# Reading a Small-Residue Loop: Designing a Minibinder for a DUF2190 Family Protein

The target is a DUF2190 family protein from Alphaproteobacteria, and the sequence shown may be one domain of it. The binder is a minibinder of 79 residues. All the structures and binding results described here are computed; none has been measured in a laboratory.

Target sequence: MKNFVQPGNYVTVTAPAGGITSGDGVLVGHLFGVATTTAKEGEECEIATNGVYDLAKDTGEALTAGAPVYWNASAGEVTTTATDNLRIGTALLAAATAATTGRVLITGHAI

Starting binder sequence: SAAEARAMAALKTVFDIVIAEIRRLAQEGVPVSLVTRDDLRAMLERERQRARDGGASDAMFDKYSEEFVDSLHETLRRQ

Predicted complex (target, then binder):
């Protein structure tokens, strides 16, 4: 197939302002992934576009299993608040209100 | 309610203080995987009055602090 490029499980992006640390959620327009490497602003970084990840969560919001999960880019956290945030996946498990992470199945798309 | 939201914000501030302390220890080279649940509880206890001042009851503080400890300790243990 002459139009195949790569599987797309991992893609390369340019690290945004402030850089990124391995394990961070990374939003580039409507592309969302989890950094597999640490990179300074302007360097190339690999992100995973699928899978289940423990991502930072606001300690004021509980998650329920199966709930839609959005990305708060300014805080670098998952949120249940849809307003001004793009959906990046679905909570795989419940998370208590004060839990520091949520377990999220990501789609690679931010919608 | 507005009162509940203010209390939760006060608790979030307390939790952010503890997270910042953990980051500082990590930057100093402390292996954060060795931080115990009791270490985290002691860090939180130092901030109880801050939570009270923000309107959180002791019952709220105790409940949400244990949720926070359980989650954070598991994360740190895997470091």
């Amino acid at each position: 197939m002459k139009n195949f490029v790569q599987p797309g499980n991992y893609v390369t992006v340019t690290a945004p302002a402030g850089g990124i640390t391995s394990g961070d959620g990374v939003l580039v327009g409507h592309l969302f992934g989890v950094a597999t490497t640490t990179a300074k602003e302007g360097e190339e970084c690999e992100i995973a576009t699928n899978g289940v990840y423990d991502l930072a969560k606001d300690t004021g919001e509980a998650l329920t299993a199966g709930a839609p999960v959005y990305w708060n880019a300014s805080a670098g956290e998952v949120t249940t608040t849809a307003t001004d945030n793009l959906r990046i996946g679905t909570a795989l498990l419940a998370a208590a209100t004060a839990a520091t992470t949520g377990r999220v199945l990501i789609t690679g798309h931010a919608i | 309610s507005a009162a509940e939201a203010r209390a939760m914000a006060a608790l979030k501030t307390v939790f952010d203080i503890v997270i910042a302390e953990i980051r500082r220890l990590a930057q100093e080279g402390v292996p954060v995987s060795l931080v115990t649940r009791d270490d985290l509880r002691a860090m939180l206890e130092r901030e109880r009055q801050r939570a009270r001042d923000g309107g959180a009851s002791d019952a709220m503080f105790d409940k949400y602090s244990e949720e926070f400890v359980d989650s954070l300790h598991e994360t740190l243990r895997r470091q």

## The site and the starting interface

The heart of the site is a target loop running from Ala96 to Thr100, made of small side chains with backbone within reach. Beside it lies a second loop, Asp58 to Gly60. Strand residues Asp54, Glu77, Thr101 and Arg103 add charge and polarity around them.

The binder meets this surface with two helices. On helix 1, Lys12 forms a salt bridge with target Asp58, and Phe15 packs against Thr59 and Ala98. Helix 3 does more: Tyr64 lies against Thr97 and Ala98, Glu67 hydrogen-bonds to the loop's backbone, Phe68 and Ser71 reach Thr100, and Arg78 pairs with Asp54.

## The middle of helix 3 and the residues around it

What happens when two neighbors on helix 3 change together, F68Y and S71V? The variant shows a large predicted loss, so the starting design remains the best design so far. Phe68 packs on target Thr59 and Thr100, while Ser71 sits against Ala99 and hydrogen-bonds to Thr100, including its backbone. The model finds no reliable placement for the variant. Valine cannot make a side-chain hydrogen bond, which may contribute, but the pair cannot be separated here.

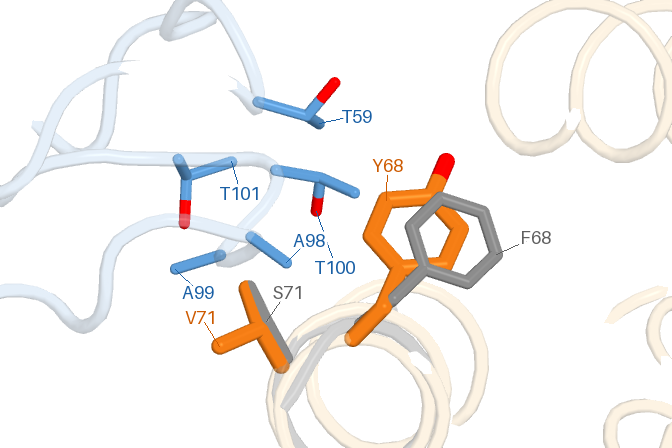
Close-up of F68Y and S71V laid onto the earlier pose, with the old side chains gray, the new ones orange, and target residues Thr59, Ala98, Ala99, Thr100 and Thr101 blue. Dashes in these pictures mark polar contacts in a single prediction; a bond that most other predictions lack is treated as absent in the text.

Can residues away from the contacts matter, as in D16E on helix 1 with L34R in a loop? Predicted binding is far stronger, and this variant becomes the best design so far. Neither position has a steady target contact before or after. D16E keeps its negative charge and L34R adds a positive one, but the contacts do not explain the gain or say which mutation deserves credit.

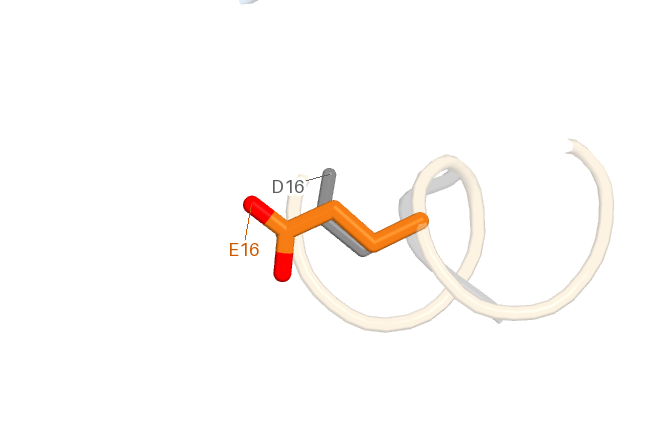
Close-up of D16E, with no target residue close enough to be drawn.

What do D62E and T75Q do, both on helix 3? Together they are expected to hurt badly, and the best design so far is unchanged. Asp62 has no steady target contact, and Thr75 only grazes Thr100 and Thr101. Both replacements are longer than the originals, yet such slight contacts cannot account for a loss this large, and the variant has no dependable pose to inspect.

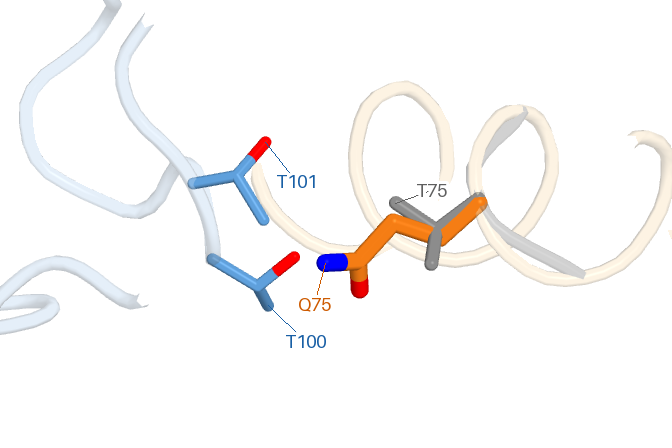
Close-up of T75Q laid onto the earlier pose, near target residues Thr100 and Thr101.

## Glu67 and the far end of helix 3

Could an aromatic ring replace the acid at the center of helix 3, as in E67F? This single mutation brings a large predicted loss and is not kept. Glu67 packs on Ala96 and Ala98, and its side chain hydrogen-bonds to the backbone of Thr97 and Ala98. Phenylalanine is bulky and cannot make those hydrogen bonds, a likely reason that the model no longer places the binder with confidence.

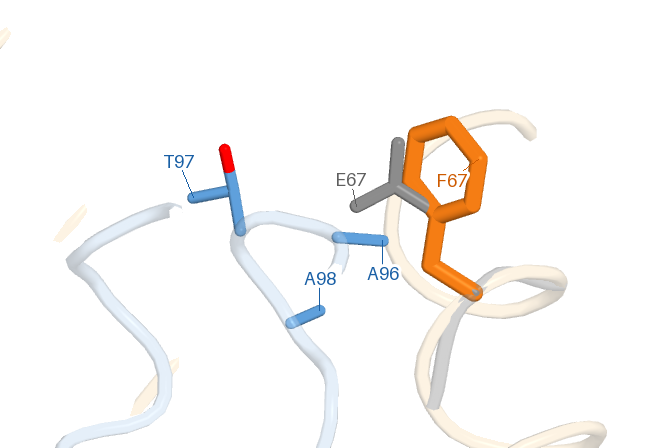
Close-up of E67F laid onto the earlier pose, beside target residues Ala96, Thr97 and Ala98.

How does the design respond to I19S on helix 1 combined with L72E on helix 3? Predicted binding is much weaker, and the variant is dropped. Ile19 has no steady contact with the target, and Leu72 does little more than brush Thr100. Both mutations swap a greasy side chain for a polar one, but the interface contacts leave the size of the loss unexplained.

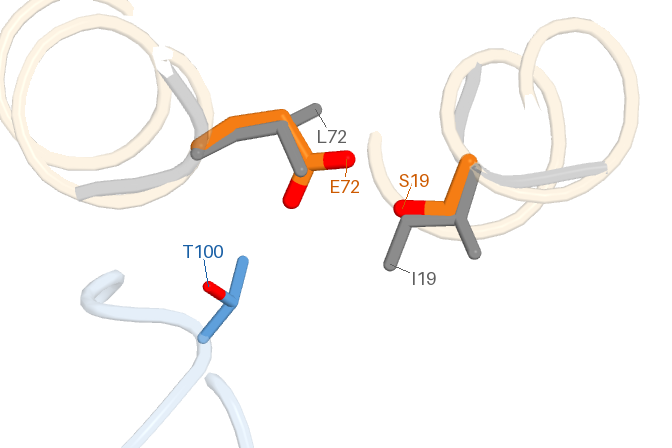
Close-up of I19S and L72E laid onto the earlier pose, with target residue Thr100.

Does Arg78, near the end of helix 3, earn its place when R78A trims it away? The mutation is expected to hurt a great deal, so Arg78 stays. It forms a salt bridge with target Asp54, although it also sits near the like-charged Arg103. Alanine has no charge to offer Asp54, and losing that attraction probably outweighs any relief from the neighboring arginine. The variant's own pose is too uncertain to show what replaces the contact.

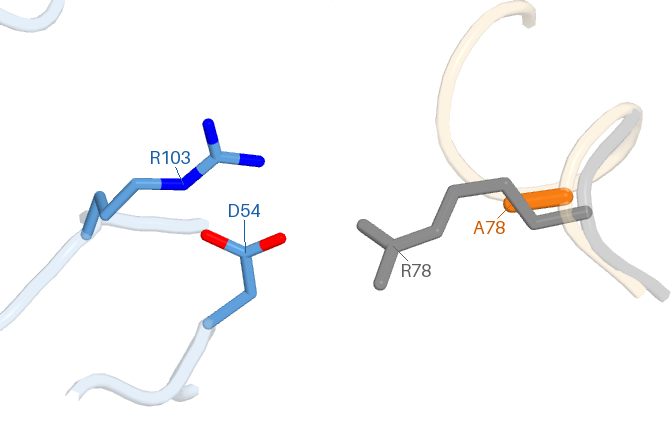
Close-up of R78A laid onto the earlier pose, near target residues Asp54 and Arg103.

What if Glu67 becomes greasy while its neighbor gains a hydroxyl, as in E67L with F68Y? There is a large predicted loss, and neither mutation is carried forward. In the best design so far, Glu67 still holds the loop's backbone and Phe68 packs on Thr100. Leucine cannot replace Glu67's hydrogen bonds, which may be part of the problem, but this pair does not reveal each mutation's share.

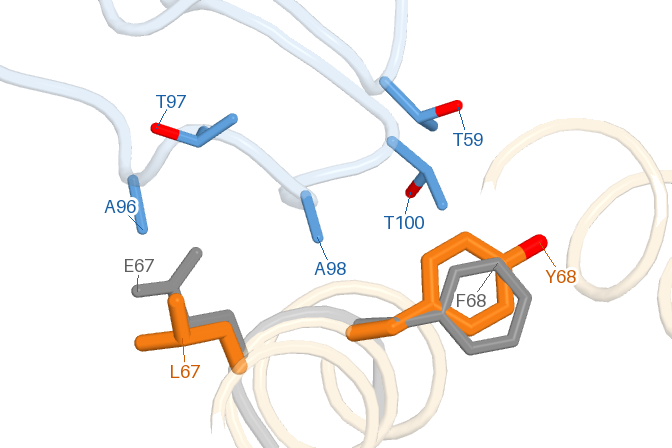
Close-up of E67L and F68Y laid onto the earlier pose, with target residues Thr59, Ala96, Thr97, Ala98 and Thr100.

Would a larger, nonpolar side chain find more to hold at position 75, as in T75L? Predicted binding is far weaker, and threonine is retained. Thr75 makes only a faint contact with Thr100 and Thr101. Leucine is bulkier and lacks the hydroxyl, but with so little contact at the start and no trustworthy pose afterward, the cause stays open.

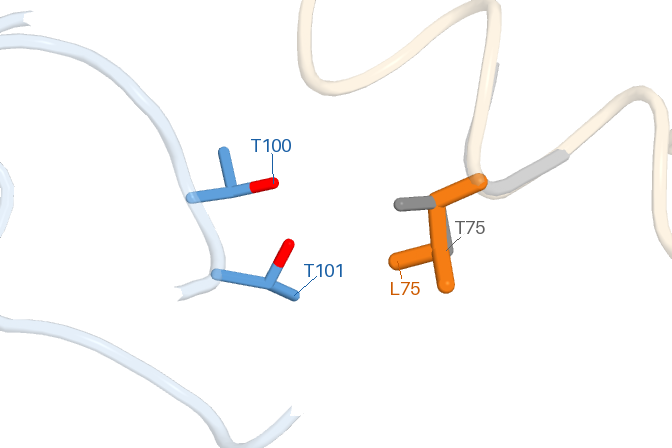
Close-up of T75L laid onto the earlier pose, near target residues Thr100 and Thr101.

## The aromatic and polar contacts of helix 3

Is a bigger aromatic better against the loop, as in Y64W? It is expected to hurt strongly, and Tyr64 remains. The tyrosine packs on target Thr97 and Ala98. Tryptophan is also aromatic, so aromaticity alone evidently does not satisfy the model here; its greater bulk may be hard to fit. No settled pose is available to confirm that.

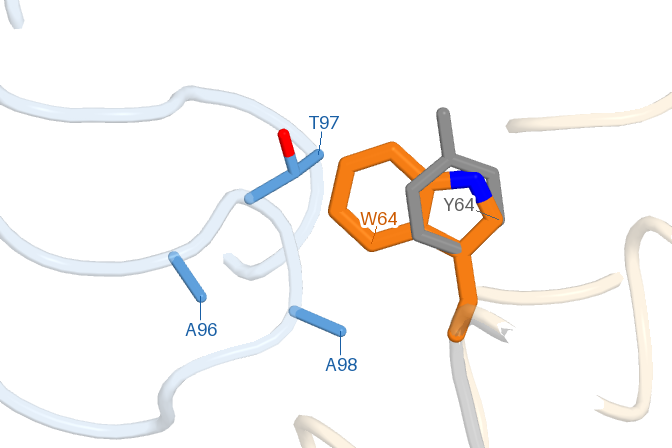
Close-up of Y64W laid onto the earlier pose, beside target residues Ala96, Thr97 and Ala98.

What follows when small, polar Ser71 becomes a large ring, S71F? A large predicted loss, and the best design so far stands. Ser71 packs on Ala99 and hydrogen-bonds to Thr100, including its backbone. Phenylalanine is much larger and has no side-chain group for hydrogen bonding, so both size and lost polarity plausibly count against it. The model cannot place this variant convincingly.

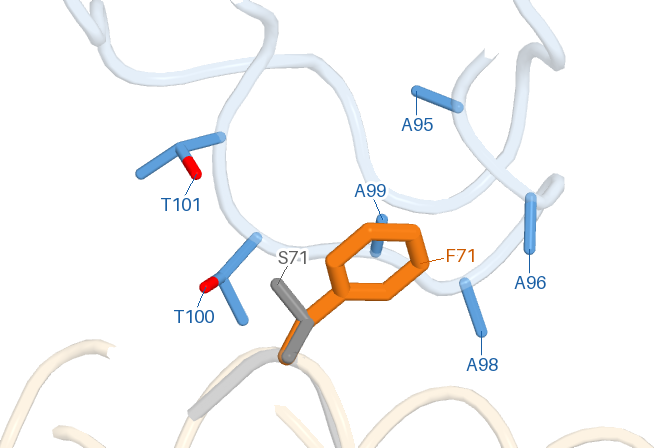
Close-up of S71F laid onto the earlier pose, with target residues Ala95, Ala96, Ala98, Ala99, Thr100 and Thr101.

What does F68Y do on its own? Predicted binding falls sharply, and Phe68 is kept. This isolates a small chemical change: tyrosine retains the aromatic ring but adds a polar hydroxyl. Phe68 packs on Thr100, and the extra size or polarity may be poorly tolerated there. Without a reliable pose for the variant, that remains an inference.

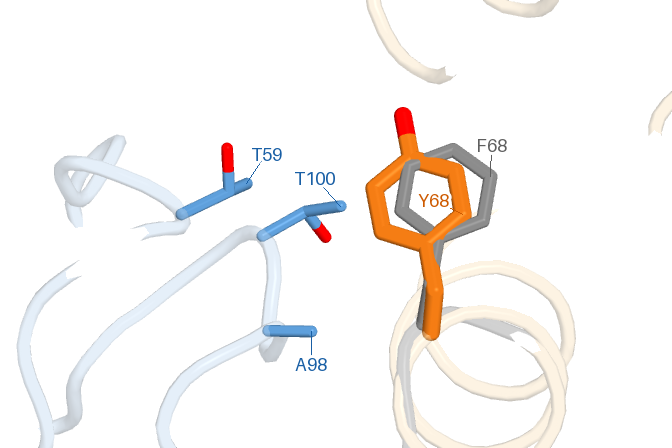
Close-up of F68Y laid onto the earlier pose, near target residues Thr59, Ala98 and Thr100.

Can a compact, greasy side chain stand in for Tyr64, as in Y64I? The mutation carries a large predicted loss and goes no further. Isoleucine is nonpolar but has neither the ring nor the hydroxyl of the tyrosine that covers Thr97 and Ala98. Since the larger tryptophan is also disfavored, tyrosine's particular blend of size and chemistry seems to suit this spot.

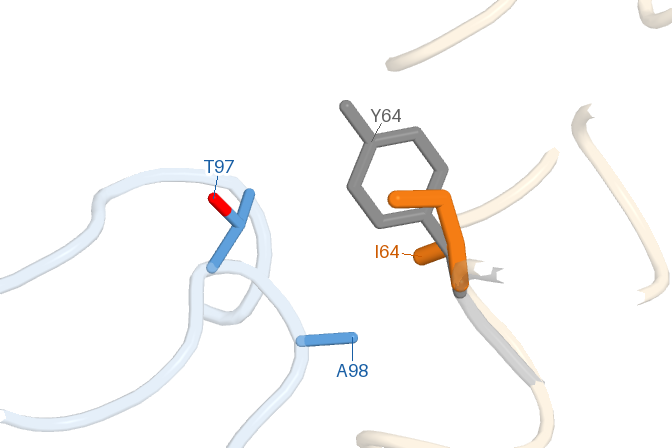
Close-up of Y64I laid onto the earlier pose, with target residues Thr97 and Ala98.

And if two contact residues become smaller and polar, Y64N with E67S? Predicted binding is much weaker, leaving the best design so far in place. The pair gives up the tyrosine ring over Thr97 and Ala98 and the long acidic side chain that reaches the loop's backbone. Polarity alone does not appear to compensate for lost size, though the two effects cannot be divided.

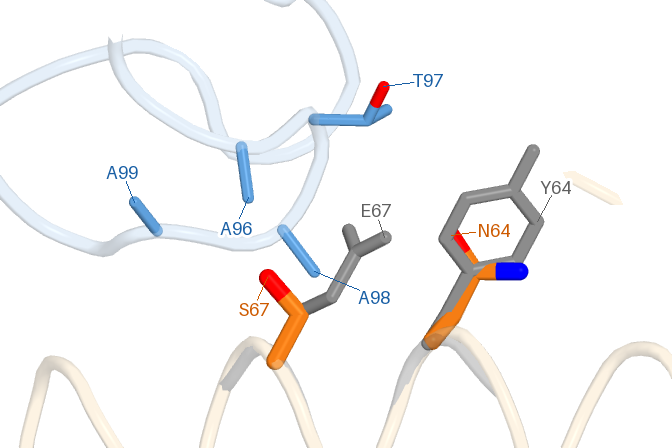
Close-up of Y64N and E67S laid onto the earlier pose, with target residues Ala96, Thr97, Ala98 and Ala99.

## Charges and rings across both helices

Does the interface tolerate a shorter acid at 67 together with a reversed charge at 78, E67D and R78E? It is expected to hurt severely, and the variant is set aside. Aspartate keeps Glu67's charge but is shorter. Glutamate at 78 would bring a negative charge toward target Asp54 in place of Arg78's attraction, a plausible source of trouble. How much each mutation costs is unknown.

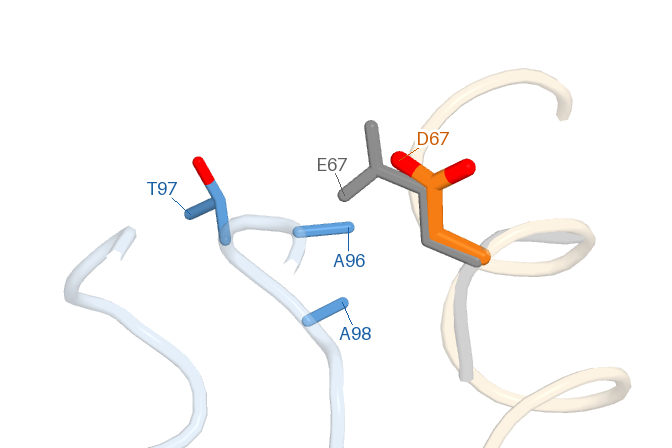
Close-up of E67D laid onto the earlier pose, beside target residues Ala96, Thr97 and Ala98.

How much do the phenylalanines matter when both shrink, through F15G on helix 1 and F68V on helix 3? The result is a large predicted loss, and both rings stay. Phe15 packs on Ala98 and Phe68 on Thr100. Glycine has no side chain to pack and valine is smaller than phenylalanine, so lost nonpolar surface is a reasonable explanation for the pair, but not for either mutation alone.

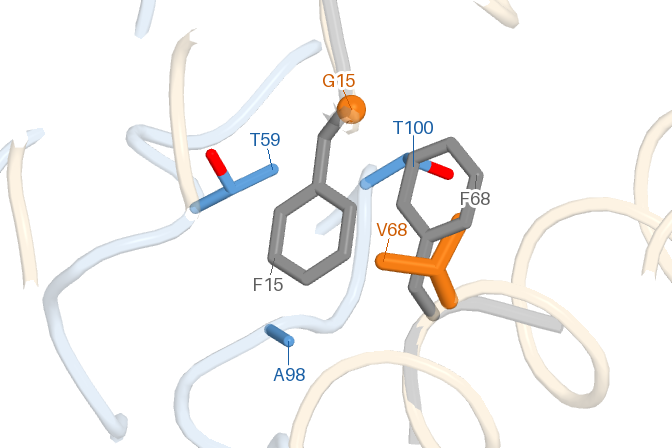
Close-up of F15G and F68V laid onto the earlier pose, with target residues Thr59, Ala98 and Thr100.

## The helix 1 side of the site

What do I19K and L25M, both on helix 1, bring to the design? Predicted binding is stronger, a clear gain, and the variant becomes the best design so far. Residue 19 goes from no steady contact to a light touch on Thr100, while residue 25 stays clear of the target. Lysine's positive charge may suit a site that includes acidic Glu77, but the pair leaves the credit undivided.

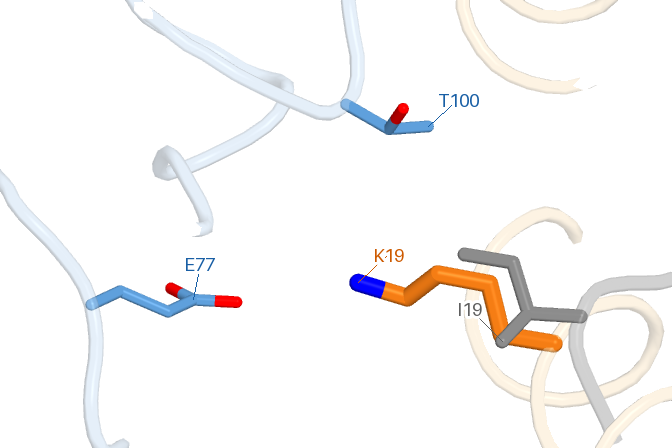
Close-up of I19K, with target residues Glu77 and Thr100.

Can helix 1 accept K12Y and F15I side by side? The pair is expected to hurt badly, and neither is adopted. Lys12 forms a salt bridge with Asp58 and packs on Thr59; Phe15 rests on Ala98. Tyrosine lacks the positive charge needed for that salt bridge, a likely cost, while isoleucine gives up the aromatic ring. Their separate contributions cannot be read from this result.

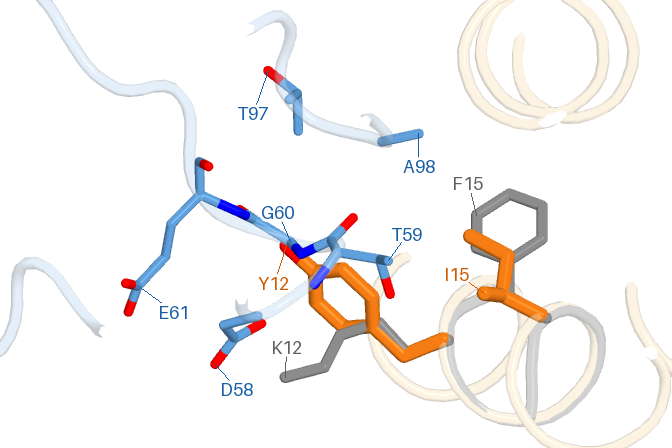
Close-up of K12Y and F15I laid onto the earlier pose, with target residues Asp58, Thr59, Gly60, Glu61, Thr97 and Ala98.

What changes when F15Y adds a hydroxyl on helix 1 and E67A shortens the key acid on helix 3? Predicted binding is far weaker, and the best design so far holds. Here the contacts can be compared. Tyr15 still packs on Ala98, but Ala67 makes only marginal contact with Ala96, Ala98 and Ala99, and the hydrogen bonds to the loop's backbone are gone. Phe68 gains contact with Ala98, while Met8 loses its packing on Gly60. The missing hydrogen bonds probably matter, though F15Y may contribute too.

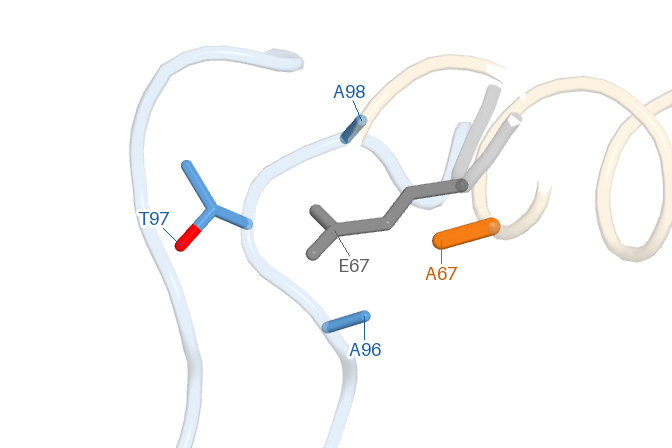
Close-up of E67A, beside target residues Ala96, Thr97 and Ala98.

Does Q27R, farther along helix 1, make a difference? It brings a clear predicted gain and is carried forward. The mutation replaces a neutral polar side chain with a positive one, yet neither residue has a steady target contact. As a single mutation it can be credited with the gain, but the contacts do not say how it works.

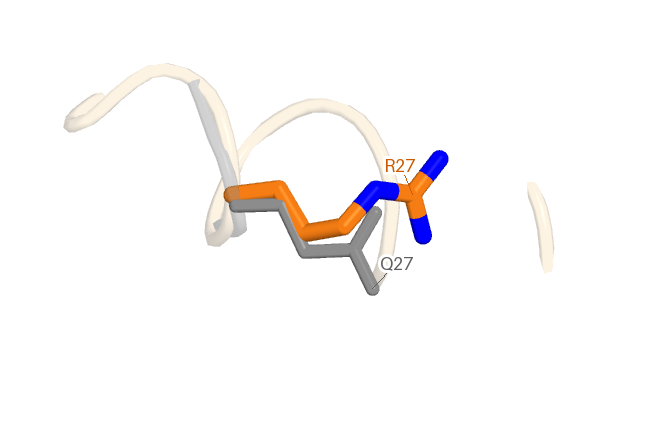
Close-up of Q27R, with no target residue close enough to be drawn.

That last variant is the best design overall, with a large predicted gain over the start. It carries D16E, I19K, L25M, Q27R and L34R. In its modeled interface, Lys19 forms a salt bridge with target Glu77, while Glu16 sits near that same residue with a like charge.

Final binder sequence: SAAEARAMAALKTVFEIVKAEIRRMAREGVPVSRVTRDDLRAMLERERQRARDGGASDAMFDKYSEEFVDSLHETLRRQ

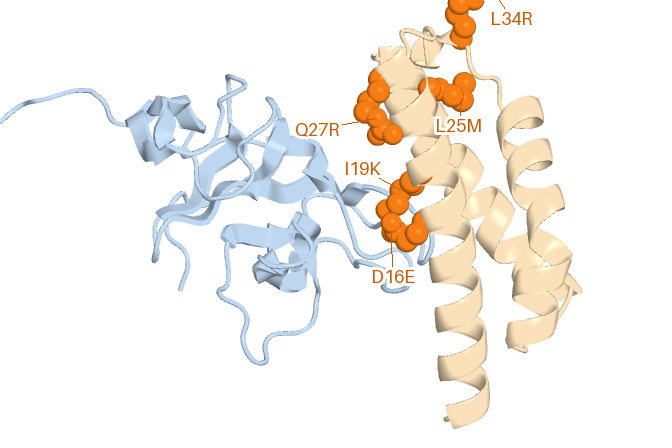
The whole final complex, with the target pale blue, the binder pale orange, and the side chains that differ from the start shown as orange spheres.

## What this target wants from a binder

The predictions favor leaving the core of helix 3 intact. Position 67 wants glutamate, long enough and polar enough to hydrogen-bond with the backbone of target Thr97 and Ala98; phenylalanine fails there alone, and leucine, serine, aspartate and alanine all appear in losing pairs. Position 64 favors tyrosine over both tryptophan and isoleucine. Position 68 favors phenylalanine, since even the added hydroxyl of tyrosine is costly. Position 71 suits serine, small and able to hydrogen-bond with Thr100; phenylalanine is a poor replacement, and valine looks doubtful from a paired test.

Charge matters at the edges. Arg78 is favored opposite Asp54, and removing it alone is predicted to be costly. Lys12 opposite Asp58 and Phe15 against Ala98 look worth keeping, although their replacements were tested only alongside other mutations. Lys19 opposite Glu77 is promising, with the same caution.

What to avoid, then, is bulk in place of Ser71, loss of hydrogen bonding at Glu67, and loss of positive charge at Arg78. Thr75 also seems best left alone, for reasons the contacts do not reveal. Finally, positions outside the contact surface deserve attention: Q27R helps by itself in the predictions, and D16E with L34R helps as a pair, though the interface does not explain why.